Designing a minibinder against a Streptomyces HxlR family regulator

The binder covers a largely helical surface of its target, an HxlR family transcriptional regulator from Streptomyces. Tryptophan, leucine and isoleucine side chains offer hydrophobic packing there, while charged neighbours offer salt bridges.

Target sequence: MTRSRAQDPDVCGVTAAIAVIDGKWKTSLLWLLESGPHRPAELRRRLPGLSEKVLTQALREMEEDGLVHREVYDVLPPKTVYTLTGFGRDLSDALGPVSDWGHRRLERLRDRATASRHTTTTPPPVLPPRP

Starting binder, a chain of three helices: SRRRYTDDELFNMSVRFLVALDRDDDDDDEEAEDDLIEFARAVAESGSARMATLAFFLRLWYNRRRRQ

Co-folded model of the target and the binder:
Amino acid sequence: MTRSRAQDPDVCGVTAAIAVIDGKWKTSLLWLLESGPHRPAELRRRLPGLSEKVLTQALREMEEDGLVHREVYDVLPPKTVYTLTGFGRDLSDALGPVSDWGHRRLERLRDRATASRHTTTTPPPVLPPRP
Amino acid sequence: SRRRYTDDELFNMSVRFLVALDRDDDDDDEEAEDDLIEFARAVAESGSARMATLAFFLRLWYNRRRRQ
Repeated sequence: MTRSRAQDPDVCGVTAAIAVIDGKWKTSLLWLLESGPHRPAELRRRLPGLSEKVLTQALREMEEDGLVHREVYDVLPPKTVYTLTGFGRDLSDALGPVSDWGHRRLERLRDRATASRHTTTTPPPVLPPRP
Repeated sequence: SRRRYTDDELFNMSVRFLVALDRDDDDDDEEAEDDLIEFARAVAESGSARMATLAFFLRLWYNRRRRQ
């Protein structure tokens, strides 16, 4: 069952953010739309296995949640284009710091392993306490 | 000196995971999990922040799906 929107005042902000991209294809659609406007056929070409029905429903849900904007151009032939809203882009940007934190943890693990293995220099006479 | 995966290559790896998971029966969950782990490893080696965001959300979605 798909949650509509985080309307429960007790839901934490992280849970609410995850709810709006909760779906098999929504995060991939967000990523594609970060690069610019896309027509539905272009999205499907990048996501083989995504049916037109499932794509339409996912995009409708993302539009309802304020992440994407649907524009219909009155040209021949008529075309529909989806773009990422500012709110959708804000969500994508909000996760950069999480990724940065993860990379720093990996560096800390490497630094610990290197320090444990050591240099050929004189070791300290007493092991330091852990902070 | 770093890995040479482009964001497009990493994105395509994530799509292979999603396609594998979208088989009709669920009998390939172990293979899909292996695909997700391989994708996440490639993202970590690449250093791409945009791909790290994608990998993070895909893992969260997949884990929540399995817990239901």

All structures and outcomes here are computed, with no laboratory measurement behind them. Each variant is built from and compared with the baseline, the best design so far. Mutations always belong to the binder.

1. A44T with R50N is predicted to impair binding severely. Binder R50 originally packs against target W31, hydrogen-bonds to its backbone and pairs with target E34, whereas A44 only grazes target H103. The variant cannot be placed reliably. Asparagine may be too short to replace arginine, although A44T could also contribute. The starting design remains the baseline.

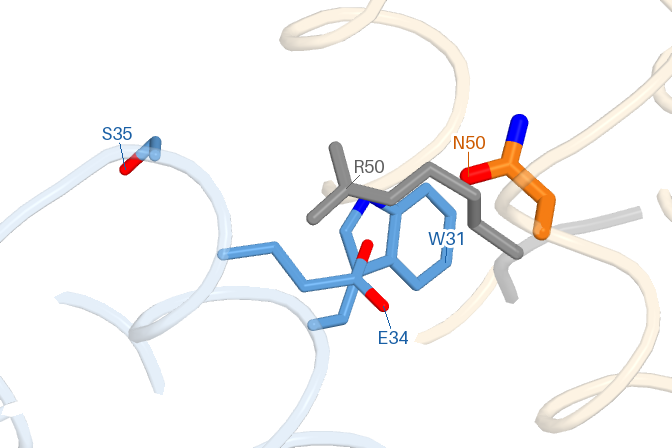
R50N beside target W31, E34 and S35, with the old side chain gray, the new one orange and target residues blue. Here and below, any dashes link polar atoms that lie close in one sampled model; the discussion ignores those that don't recur across predictions.

2. With I37E and A44R, both in helix 2, the modelled interface improves greatly. Binder position 37 has no stable contact before or after, and R44 approaches target R110, a normally unfavorable meeting of positive charges. Binder F57 gains packing against target V98, but the contacts do not explain so large an effect. Both mutations enter the baseline.

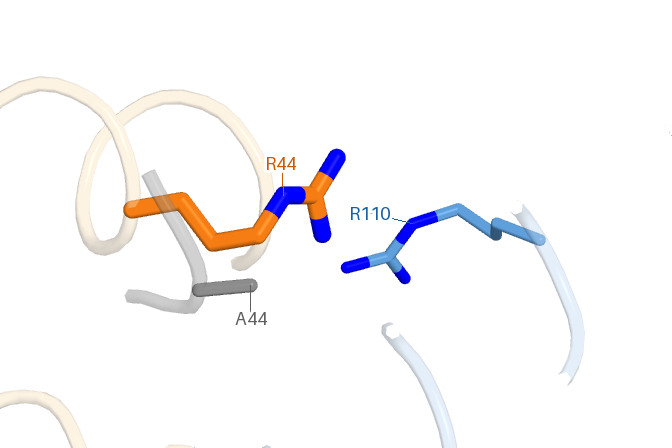
A44R shown with target R110.

3. A40L, T53R, F56Y and R59Y together are predicted to improve binding. R53 gives up threonine's contact with target G96, keeps target L95 and S99, and adds a salt bridge to target E34. Y56 extends its position's reach from target S99 to G102, H103 and L106. At two previously unengaged positions, L40 meets target V126 and Y59 meets target L106, L127 and P128. Binder E33, L36 and E37 also settle against this C-terminal tail. Broader burial plausibly explains the shared gain, and all four mutations are carried forward.

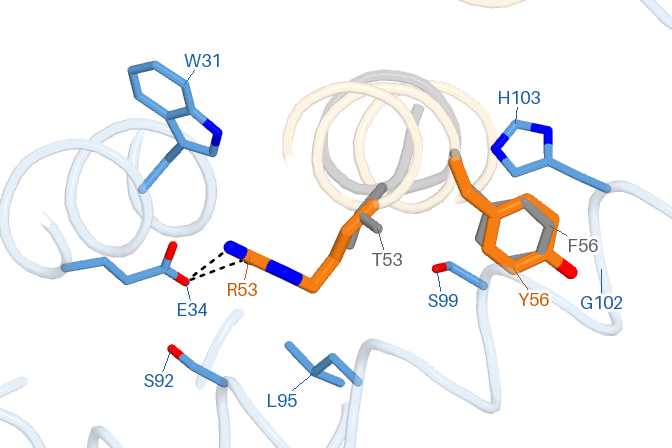
T53R and F56Y with target E34, L95, S99, G102 and H103.

4. V15L, E33A, Y56E and R67K make the modelled interface deteriorate sharply, leaving no dependable pose. In the baseline, V15 rests on target L47 and P48, E33 on target L127 and R130, and R67 on target P131. Replacing Y56's broadly packed ring with a carboxylate may be costly, but its effect is not isolated. None is kept.

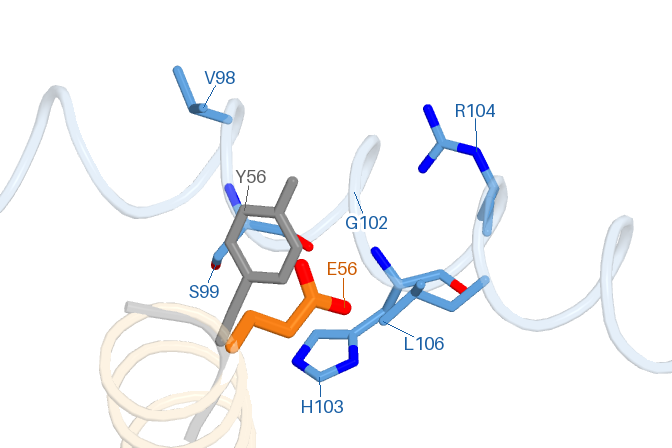
Y56E laid onto the baseline pose, near target S99, G102, H103 and L106.

5. The combination N12D, L36F, R44E and R53T is predicted to impair binding. D12 turns a marginal contact with target R46 into a salt bridge, while T53 trades the bridge to target E34 for a hydrogen bond to target S99. F36 loses target L127, and position 44 exchanges one like-charged neighbour, target R110, for another, target E107. The losses apparently outweigh the gains, and the baseline stands.

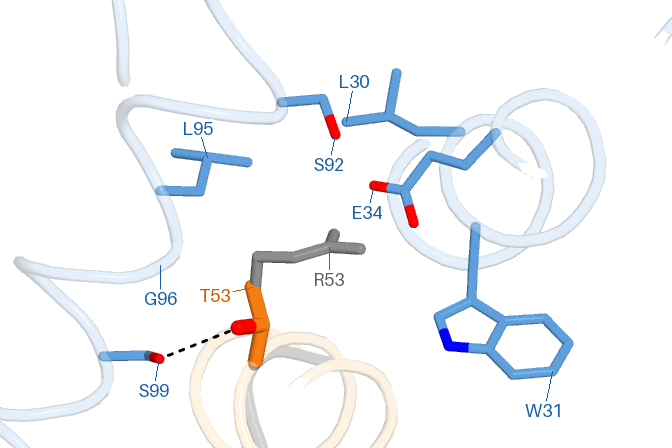
R53T among target E34, L95, G96 and S99.

6. After D29Q, R53M, L54H and R64H, the modelled interface deteriorates greatly. Removing the arginines costs salt bridges to target E34 and D22. H54 retains target T27 and W31 and adds S28, but brings a polar ring to a site that probably prefers leucine. Q29 loses a faint contact with target R130, and helix 2 loses packing against the target's tail. The variant is discarded.

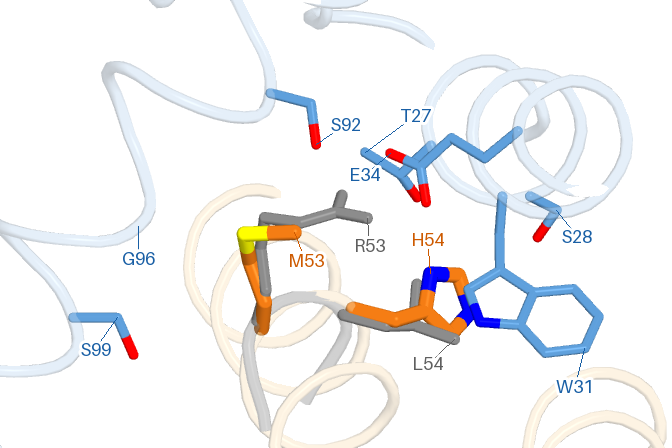
R53M and L54H with target T27, S28, W31, E34 and G96.

7. D8N, V15T, L21F and L54A are predicted to impair binding strongly and are dropped. With no reliable placement, the explanation rests on baseline contacts. D8N neutralizes the partner of target R46, V15T puts a hydroxyl by nonpolar target L47 and P48, and L54A shrinks the side chain covering target T27 and W31. L21 only brushes target K24.

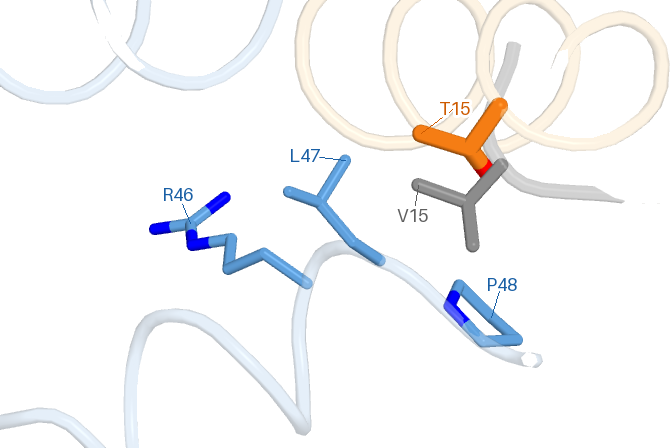
V15T next to target R46, L47 and P48.

8. With F11Y, V15W, R50L and R53I, the modelled interface deteriorates severely and the binder's position becomes uncertain. Both arginines that pair with target E34 disappear. Larger side chains may also crowd the patch where F11 and V15 cover target W31, L32, L47 and P48. Either change could matter, and the baseline is retained.

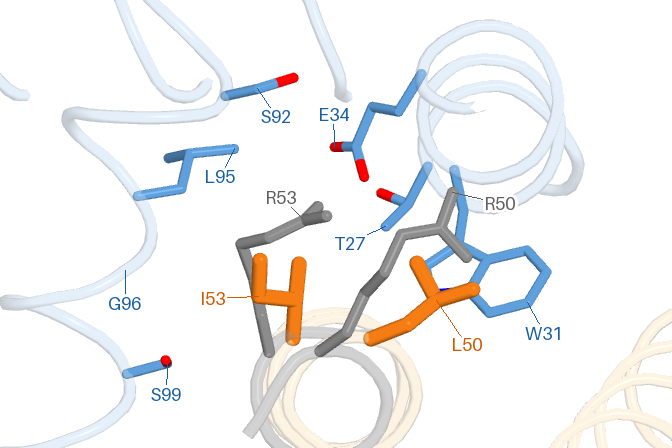
R53I and R50L laid onto the baseline pose, with target W31, E34, L95 and S99.

9. The loop mutations T6S and D29I leave predicted binding essentially unchanged. Binder position 6 has no persistent partner in either form, and I29 loses only a glancing contact with target R130. Binder R67's packing against target P131 also disappears, suggesting that it contributes little. Neither mutation is adopted.

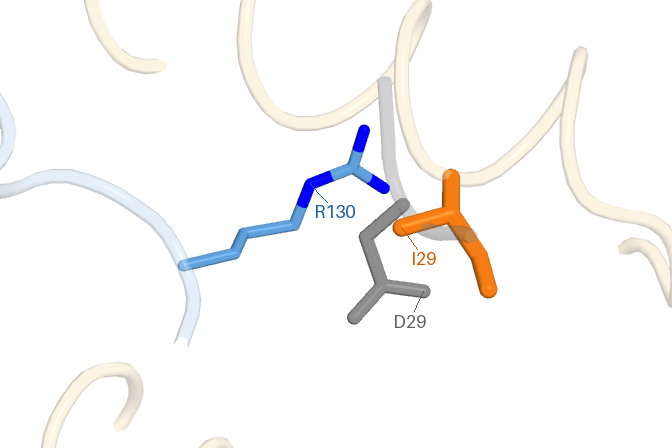
D29I shown with target R130.

10. R44K with L54R is predicted to impair binding greatly. K44 loses contact with target R110. R54 still packs against target T27 and W31 and adds a hydrogen bond to target S28, yet binder E33, L36 and E37 lose tail packing. As with histidine, burying a polar group at position 54 may cost more than the added contact repays. The baseline holds.

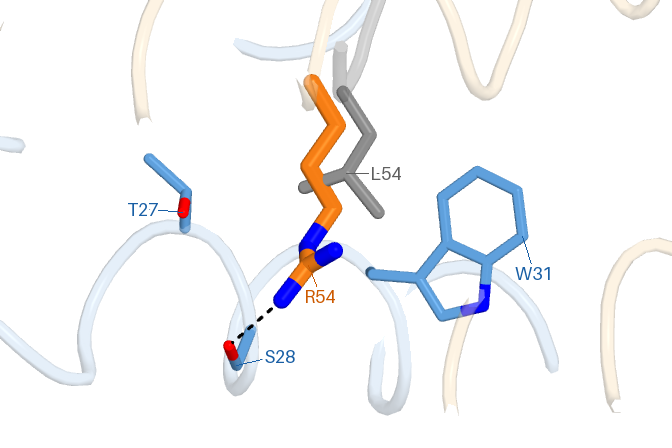
L54R beside target T27, S28 and W31.

11. F11Y, D22K, E33G and R41L cause the modelled interface to deteriorate sharply. No trustworthy pose emerges. Binder D22 and E33 normally pair with target K24 and R130, so lysine could introduce repulsion, while glycine removes a bridge and may loosen helix 2. F11Y adds a hydroxyl to a largely hydrophobic site, and R41 scarcely reaches target V126. All four are set aside.

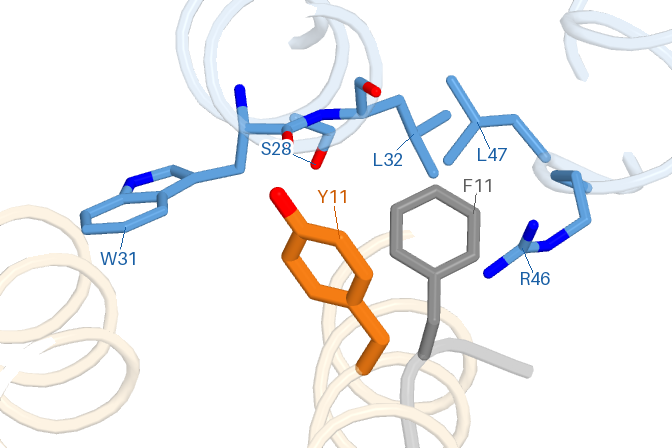
F11Y among target S28, W31, L32, R46 and L47.

12. The set F11T, V15Y, W61E and R67Y is predicted to impair binding severely. The variant has no credible placement and is not kept. Rings vanish from binder position 11, against target W31 and L47, and position 61, against target G23 and K24. New rings replace side chains that touch target P48 and P131. These effects cannot be separated here.

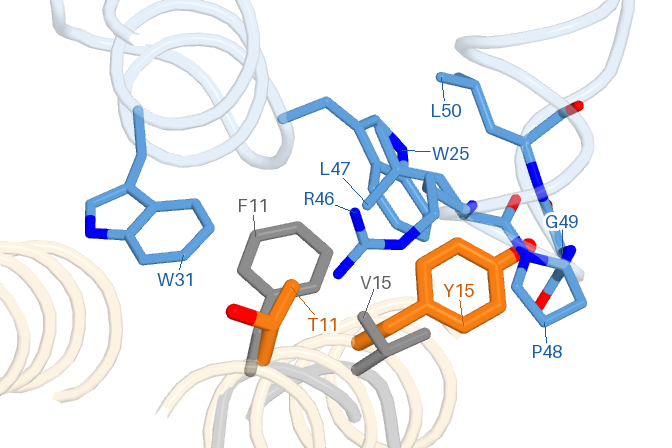
F11T and V15Y laid onto the baseline pose, near target W31, R46, L47 and P48.

13. With R50M and R64N, the modelled interface deteriorates. M50 preserves packing against target W31 but loses the hydrogen bonds to it and the bridge to target E34. N64 no longer engages target D22, and helix 2 sheds tail contacts. New hydrogen bonds from binder R53 to target S92 seem insufficient compensation, and the baseline stays.

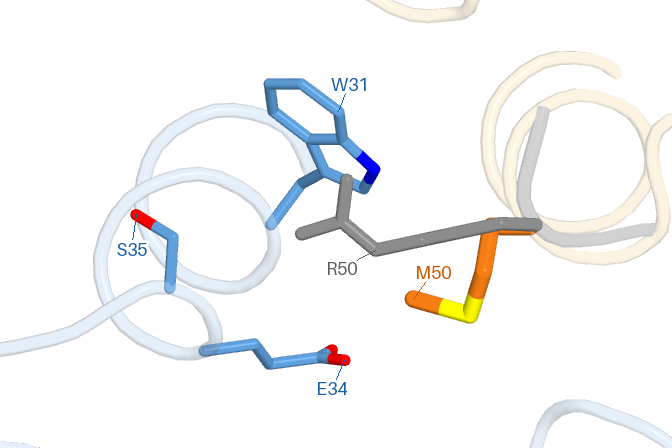
R50M beside target W31, E34 and S35.

14. L18T, E37A, R41M and Y62R are predicted to impair binding strongly. T18 keeps leucine's contacts with target K24 and W25, though it probably buries less surface. A37 loses target V126 and L127, binder E33 and L36 also release L127, and positions 41 and 62 lose marginal tail contacts. A weaker hold on the tail is one plausible cause. The variant is rejected.

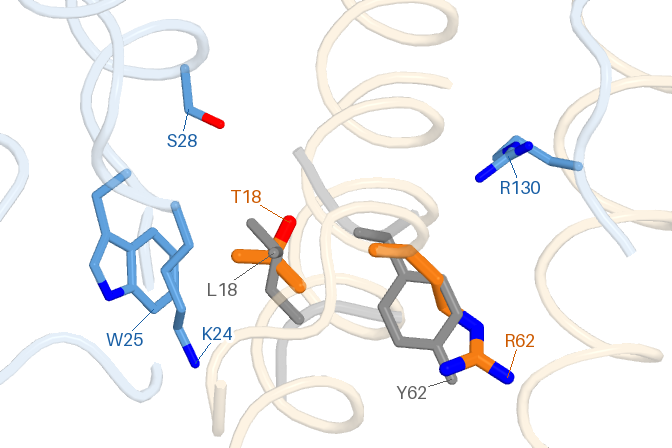
L18T and Y62R with target K24, W25, S28 and R130.

15. F39L and W61E leave predicted binding about the same. Binder position 39 has no lasting contact either way. E61 loses tryptophan's packing against target G23 and K24 and sits near like-charged target D22. The contacts do not explain this tolerance, which suggests that W61E alone does not account for variant 12. The baseline is unchanged.

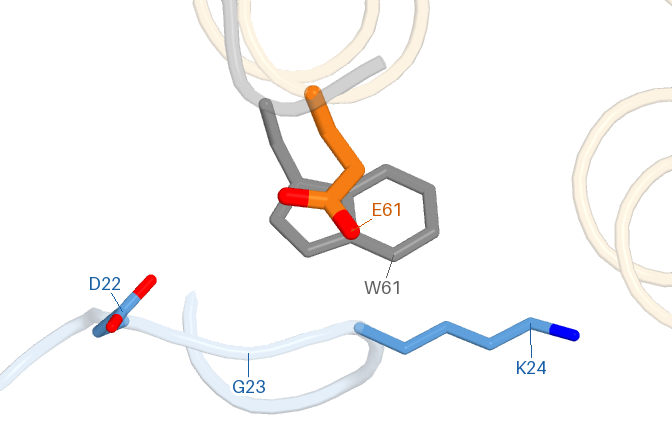
W61E next to target D22, G23 and K24.

16. With N12D and D29I, the modelled interface holds level. I29 again loses its faint contact with target R130. Like asparagine, D12 merely skims target R46, so the salt bridge in variant 5 appears to depend on context. Neither mutation is carried forward.

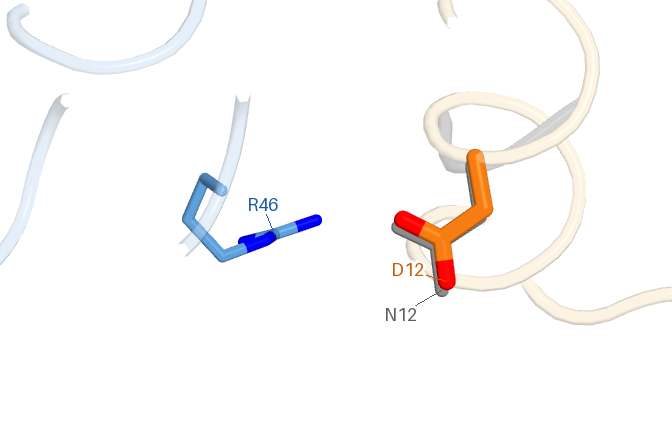
N12D shown with target R46.

The best design overall is variant 3, which carries I37E, A40L, A44R, T53R, F56Y and R59Y. Its interface is confidently modelled, and its predicted binding is far better than that of the starting design.

Final sequence: SRRRYTDDELFNMSVRFLVALDRDDDDDDEEAEDDLEEFLRAVRESGSARMARLAYFLYLWYNRRRRQ

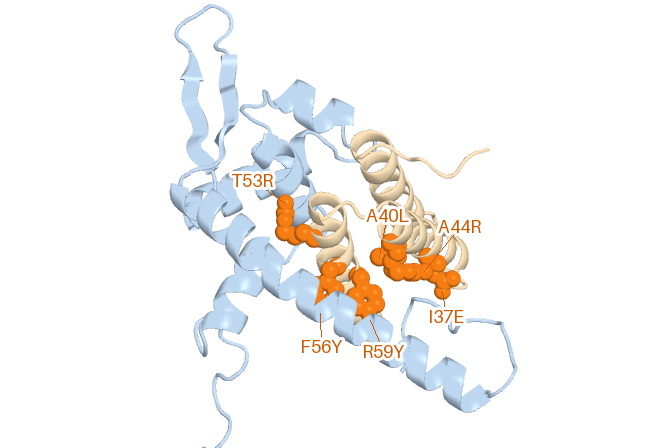
The final complex, with the target pale blue, the binder pale orange and side chains that differ from the start as orange spheres.

The predictions favor a hydrophobic centre: binder F11 and V15 against the target's L47 patch, L18 against target K24 and W25, M51 and L54 against target W31, and aromatic F57 against target I21, L95 and V98. Around it they favor complementary charges, with binder R50 and R53 facing target E34, R64 facing target D22, and acidic D8, D22 and E33 facing target R46, K24 and R130 respectively. They also favor extended coverage, with binder Y56 and Y59 near target L106, and E33, L36, E37 and L40 along the tail.

Because every variant combines mutations, these individual preferences are inferences. The predictions argue against polar or small residues at binder position 54, replacing F11 or V15, removing the paired arginines, and giving up helix 2's tail packing. Binder positions 6, 12, 29, 39 and 61 appear more tolerant, at least of the substitutions tried.